The surface this binder covers mixes aromatic and aliphatic side chains with charged and polar ones, spread mostly over strands and loops. It belongs to an OB-fold nucleic acid binding domain-containing protein from Streptacidiphilus, and the binder is a nanobody (VHH).

Target sequence: MSGDLATETVADLVASGRIAGEAQISGTVTSIDARRNKAENEWAIVALDDGTGVIEVLAFPKNWTAIKPHLQVGKVATLTGRLNHNSRTGRLELYATGLVPTAP

Starting nanobody: QVQLVESGGGLVQSGDSLRLSCTASGRIFSILTIGWYRQAPGKRRELVADIDPLGGTYYADSVKGRFTISRDNTKDTVYLQMNSLKPEDTAVYYCNAEMIRSGKEYWGKGTQVTVSS

Backbone model:
Amino acid sequence: MSGDLATETVADLVASGRIAGEAQISGTVTSIDARRNKAENEWAIVALDDGTGVIEVLAFPKNWTAIKPHLQVGKVATLTGRLNHNSRTGRLELYATGLVPTAP
Amino acid sequence: QVQLVESGGGLVQSGDSLRLSCTASGRIFSILTIGWYRQAPGKRRELVADIDPLGGTYYADSVKGRFTISRDNTKDTVYLQMNSLKPEDTAVYYCNAEMIRSGKEYWGKGTQVTVSS
């Protein structure tokens, strides 16, 4: 069992200048944009707002299948993933690898 | 924008292995999923395998256990390792890249794989 990643804020991630590596972000799910690829597998872009900023989280089909049942717009979620810098927009994104259960 | 160059095709005997390579020009994270399609004469083009930016893979049932797709982000290259080849694997193999956000596709010119009995 690996240890937990420390949760980072969107603002701290942006200020750090990191564009690669793993990160964990906790925030309110503000939107879920579900789409289908050409193999007809569902994937999604999830917007996460942690009060310091908004980051888009891309969940590719395998990861989306695992994450989808646990996400709801308006609820807090903690997501882990790999940082990606989108050269078209200049924005930092998270490619989701998992969901961390929040404590009740 | 994105150009795809395939290599590694050829004529082999049944049971042999081949490794196809697909190198992409342009910015790597504009290509969200890279895969291989194949088309045999008189047949529809079919998805063989693909790999997403996180390394998540898909394989057609006909190639599971025999083919392995992998991704080297330092070389902007995707490999298809094809083991235990059969005559029915004979086809032109095309690299395909799809940008997740836009759905825009890019195709390579194709490379012939011929498997004799």

All structures here are predictions, and every shift in binding is calculated from them, not measured. Each candidate is made from, and compared with, the reference, meaning the best design so far. Numbering runs sequentially along each chain, with no antibody scheme, and residues are the nanobody's unless marked as the target's.

## Candidate 1

Q: What does I100->V in CDR3 do to the starting design?

A: Predicted affinity rises. The starting nanobody has no reliable placement on the target, whereas this one docks with V100 against target F60. Valine is one carbon shorter and may fit better beside the ring, though there are no earlier contacts to compare. V100 is kept.

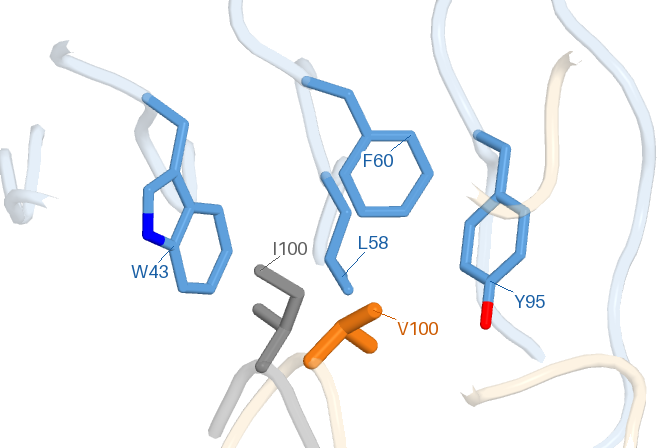
I100->V near target W43, L58, F60 and Y95, with the old side chain gray, the new one orange and target residues blue. Only one of the repeated predictions is pictured each time, with dashes for its possible hydrogen bonds; the description keeps to bonds found in a majority of the models.

## Candidate 2

Q: How does the CDR3 pair M99->E/S102->T fare?

A: The nanobody is more likely to bind, by the model. M99 only grazes target R88, but E99 forms a salt bridge with it. Position 102 has no consistent contact as serine or threonine. The charge pairing is a plausible cause, although neither replacement is tested alone. Both carry forward.

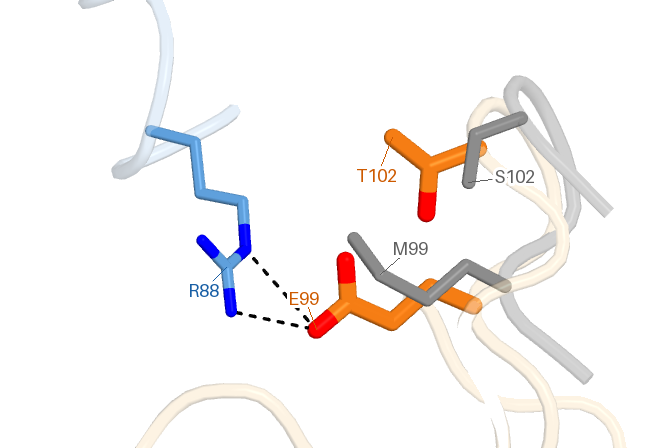
M99->E/S102->T shown with target R88.

## Candidate 3

Q: What follows from P53->E/R101->N, in CDR2 and CDR3?

A: Predicted affinity falls sharply, and the reference stands. P53 rests on target F60 and Y95 and makes a backbone hydrogen bond to target R82. R101 forms salt bridges with target E56 and E93 and a backbone hydrogen bond to target R35. The candidate cannot be placed reliably, and either replacement could be responsible.

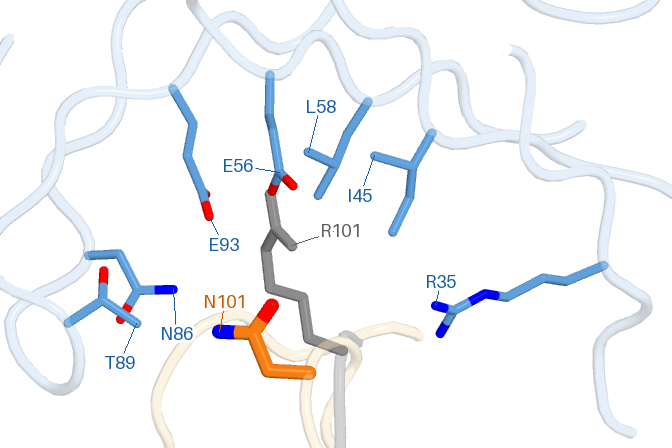
R101->N near target R35, E56, L58 and E93.

## Candidate 4

Q: I31->W/L54->Y puts aromatic rings in CDR1 and CDR2. What happens?

A: By the model, binding becomes far less likely, so neither is kept. I31 has no lasting contact, while L54 lies against target F60, R82 and Y95. With both rings present, no dependable complex emerges. Crowding is possible, but it cannot be traced to one position.

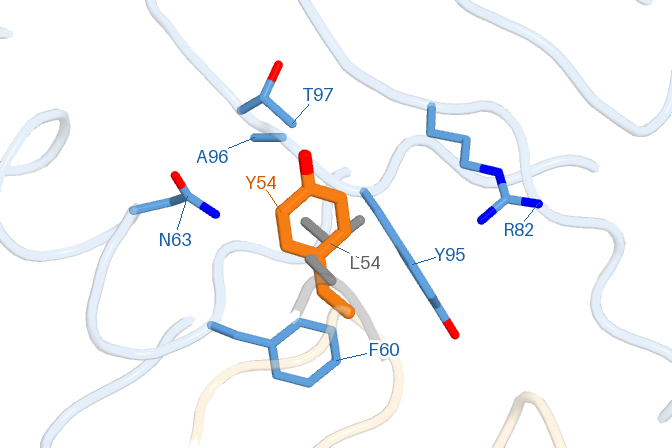
L54->Y beside target F60, R82 and Y95.

## Candidate 5

Q: What is the effect of two tryptophans in CDR2, D52->W/Y58->W?

A: There is a large fall in predicted affinity, and the pair is dropped. In the reference, D52 touches target F60 and Y58 touches target A39. The candidate has no convincing docked position, perhaps because one or both tryptophans lack room.

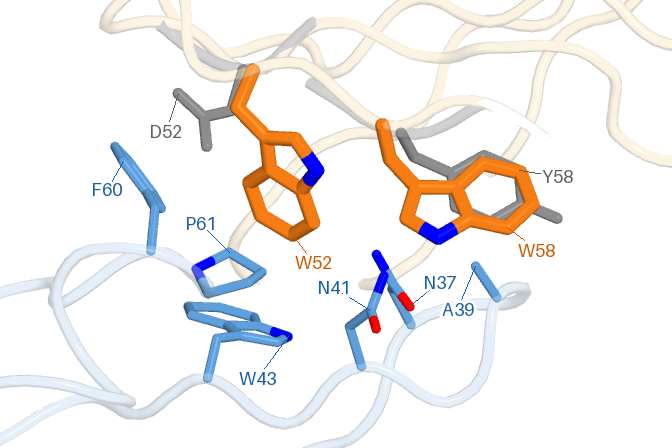
D52->W/Y58->W near target A39, W43, F60 and P61.

## Candidate 6

Q: How does a small polar residue in CDR2, D52->S, compare with the reference?

A: It leaves the nanobody far less likely to bind, by the model. A defined complex, with D52 against target F60, gives way to an uncertain one. Serine adds no bulk, so aspartate's charge or its influence on loop shape may matter. The lone contact does not explain so large a loss. D52 stays.

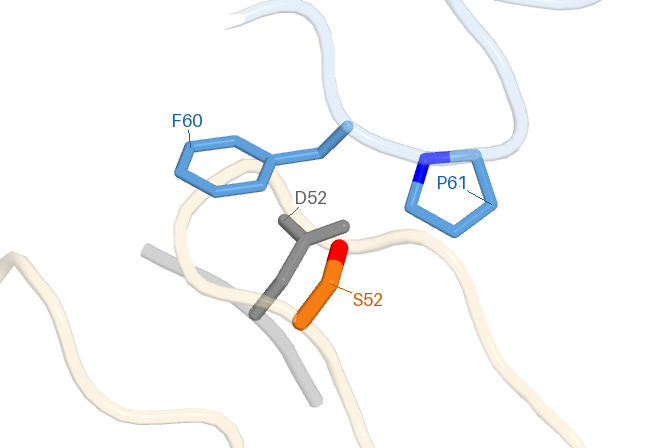
D52->S next to target F60 and P61.

## Candidate 7

Q: I31->E brings a negative charge to CDR1. Which way does the prediction go?

A: Predicted affinity rises greatly. Where I31 has no regular partner, E31 hydrogen-bonds to target N84 and S87, including the backbone of the latter, and lies against target N86 and S87. A carboxylate can accept several hydrogen bonds, which seems to suit this polar stretch. This candidate becomes the reference.

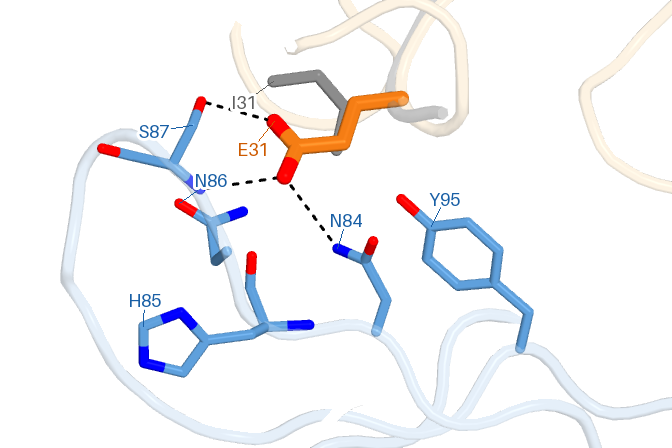
I31->E beside target N84, H85, N86 and S87.

## Candidate 8

Q: What comes of S30->N, next door in CDR1?

A: Predicted affinity holds about level. S30 hydrogen-bonds to target N84, whereas N30 merely brushes target Y95, and R101 loses its contact with target I45. These two lost contacts appear dispensable here, but with no gain the reference keeps S30.

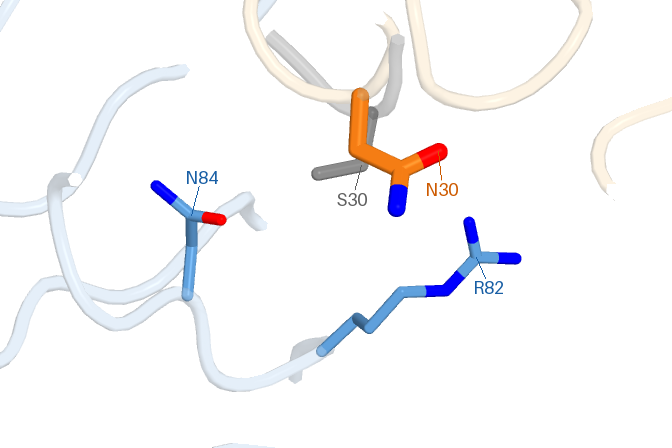
S30->N near target R82 and N84.

## Candidate 9

Q: R101->L exchanges a charged CDR3 side chain for a hydrophobic one. What results?

A: The nanobody is about as likely to bind, by the model. The salt bridges to target E56 and E93 go, as does packing with target I45, but the backbone hydrogen bond to target R35 survives. L101 and V100 both gain contact with target L58, which may compensate. R101 is retained.

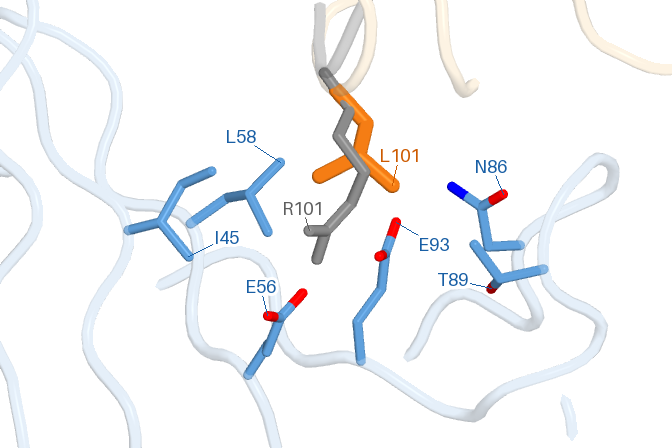
R101->L among target I45, E56, L58 and E93.

## Candidate 10

Q: How does the model respond to P53->L/K104->W, in CDR2 and CDR3?

A: Predicted affinity falls steeply, and both are discarded. L53 keeps proline's contacts with target F60, Y95 and R82. W104 removes a positive charge near target R88 but finds no steady partner. Y37 gains contact with target K38, and V100 with target W43. However, E31 loses its hydrogen bond to target N84 and its packing with target N86, and R101 leaves target I45. This suggests a shifted interface, with neither replacement singled out.

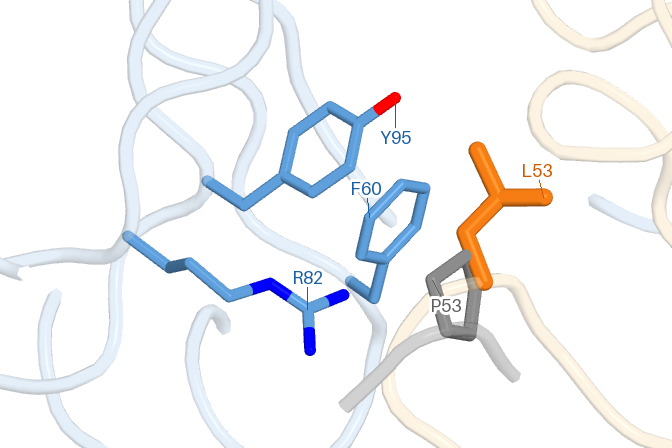
P53->L beside target F60, R82 and Y95.

## Candidate 11

Q: What does G56->W do in CDR2?

A: It makes binding less likely, by the model. G56 has no stable contact, while W56 reaches target K62 and L54 picks up target T97. In exchange, D52 parts from target F60 and Y58 from target A39. The added bulk, or the loss of glycine's flexibility, may displace the loop. G56 remains.

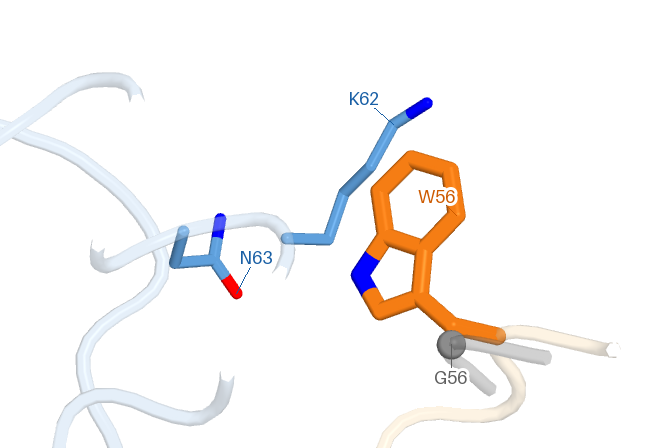
G56->W near target K62 and N63.

## Candidate 12

Q: Where does E31->T/D52->L, spanning CDR1 and CDR2, leave the design?

A: Its predicted affinity falls far below that of the reference, which is kept. E31's hydrogen bonds to target N84 and S87 and D52's contact with target F60 give way to an unresolved complex. The result for D52->S makes position 52 a suspect, but T31 may contribute.

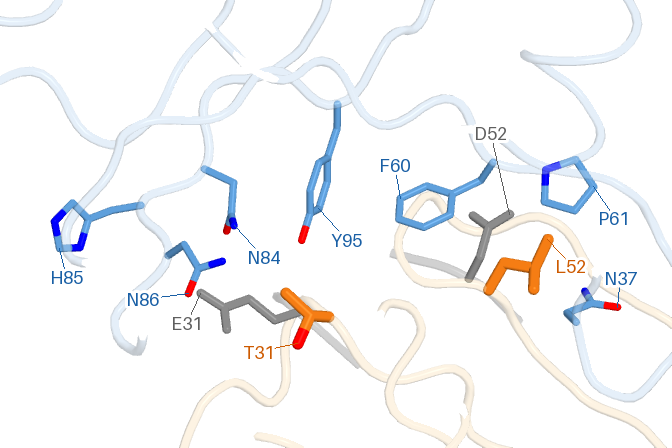
E31->T/D52->L with target F60, P61, N84 and N86.

## Candidate 13

Q: What happens with D52->I alone in CDR2?

A: The model finds binding much less likely and settles on no clear arrangement. Isoleucine might seem a natural partner for target F60, which D52 touches, yet like serine it fails to substitute. Aspartate probably supplies something beyond packing, and it stays.

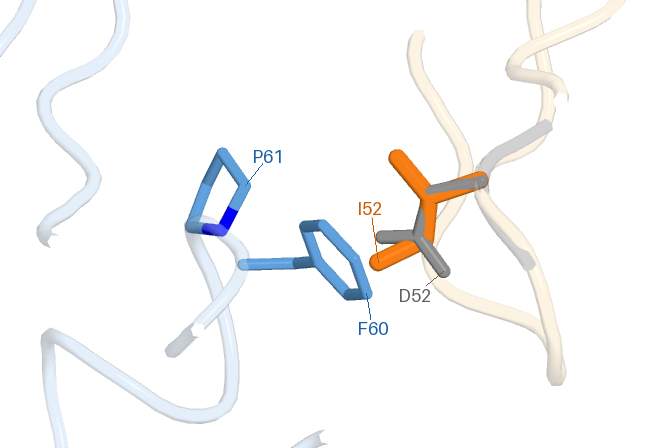
D52->I laid onto the earlier design's pose, beside target F60 and P61.

## Candidate 14

Q: How does S30->N/L54->F, in CDR1 and CDR2, turn out?

A: Predicted affinity falls a long way, so the reference is unchanged. N30 trades serine's hydrogen bond to target N84 for a backbone one to target Y95. F54 keeps leucine's contact with target R82 and adds target T97, but loses target F60 and Y95. E31 also loses its bond to target N84 and packing with target S87. Since S30->N alone is neutral, L54->F is implicated, by itself or in combination.

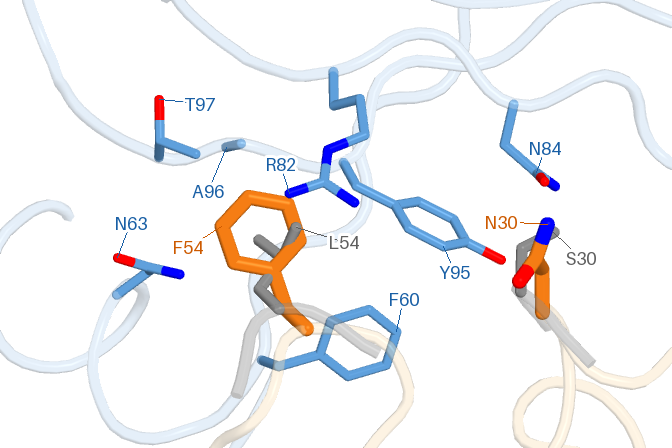
S30->N/L54->F near target F60, R82, N84, Y95 and T97.

## Candidate 15

Q: What is the outcome of P53->D in CDR2?

A: The nanobody is far less likely to bind, by the model, and no longer docks reliably. P53 sits against the rings of target F60 and Y95. Aspartate would put charge on that aromatic surface and remove proline's backbone restraint, and either could explain the loss. P53 is kept.

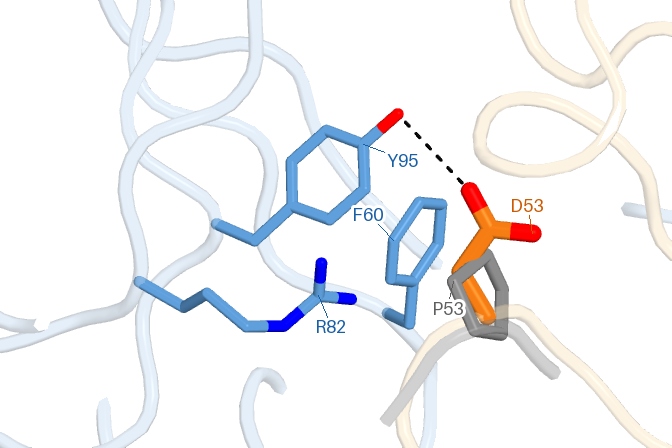
P53->D next to target F60, R82 and Y95.

## Candidate 16

Q: T33->A/E105->Q alters CDR1 and CDR3. How does it compare?

A: Predicted affinity rises, and both replacements enter the reference. E105's salt bridge with target K38 is lost, and Q105 hardly reaches that lysine. Instead, target K38 gains a salt bridge and packing with D50, contact with framework L47, and a backbone hydrogen bond with A33, where T33 has no regular contact. The lysine seems to find a better seat, though the credit cannot be divided.

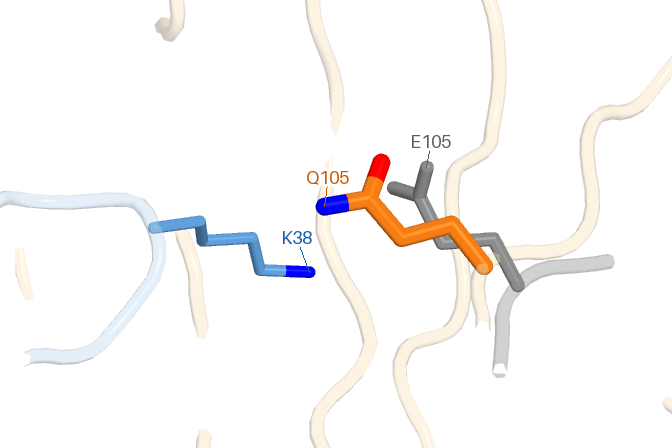
E105->Q shown with target K38.

## Candidate 17

Q: E31->I restores the original CDR1 residue. What does that do?

A: Predicted affinity is essentially unchanged. E31's hydrogen bonds to target N84 and S87 disappear, but so does its proximity to the like charge of target E93. I31 lies against target N86 and R88. R27 gains a backbone hydrogen bond to target S87, I28 meets target R88, and R101 meets target L58. These may offset the loss, suggesting that glutamate's earlier advantage depends on the surrounding sequence. The reference keeps E31.

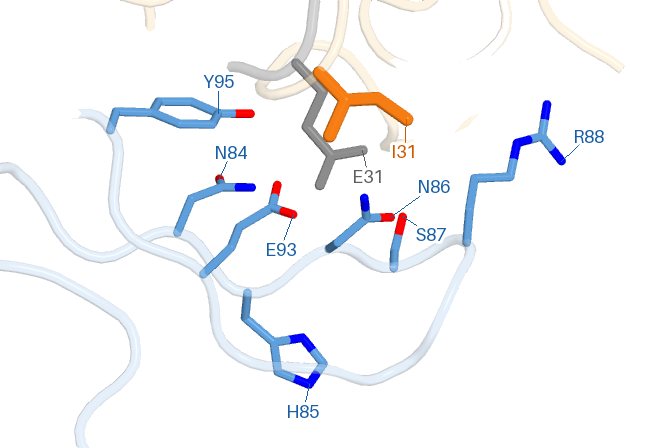
E31->I near target N84, N86, S87, R88 and E93.

## What the target asks of a binder

The best design is candidate 16, which carries I31->E/T33->A/M99->E/I100->V/S102->T/E105->Q. It has a confidently modelled interface and is far more likely to bind than the start, by the model.

Final nanobody: QVQLVESGGGLVQSGDSLRLSCTASGRIFSELAIGWYRQAPGKRRELVADIDPLGGTYYADSVKGRFTISRDNTKDTVYLQMNSLKPEDTAVYYCNAEEVRTGKQYWGKGTQVTVSS

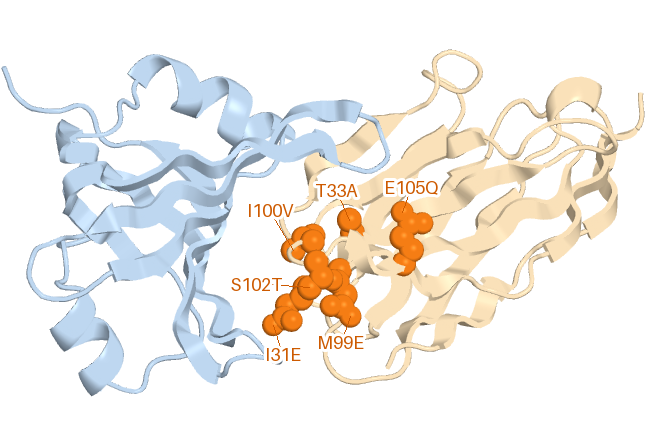
The whole final complex, with the target pale blue, the binder pale orange and side chains that differ from the start as orange spheres.

The predictions favor compact nonpolar side chains over the target's aromatic patch: P53 and L54 on target F60 and Y95, and V100 on target F60. Beside them they favor aspartate at 52, since every candidate lacking it fares far worse.

They also favor surrounding target K38 with D50's charge, hydrogen bonds from N96 and the A33 backbone, and packing from Y37, L47 and E98. E99 arrives in a favorable pair, but its salt bridge to target R88 is not among the final contacts.

Other positions allow alternatives. Glutamate at 31 suits target N84 and S87, though isoleucine does about as well in the final background. Position 101 can pair arginine with target E56 and E93 or set leucine against target L58, and position 30 accepts serine or asparagine.

What the predictions disfavor is disturbing CDR2: replacing D52, putting an acid at 53, or adding aromatic bulk at 56 and probably at 54.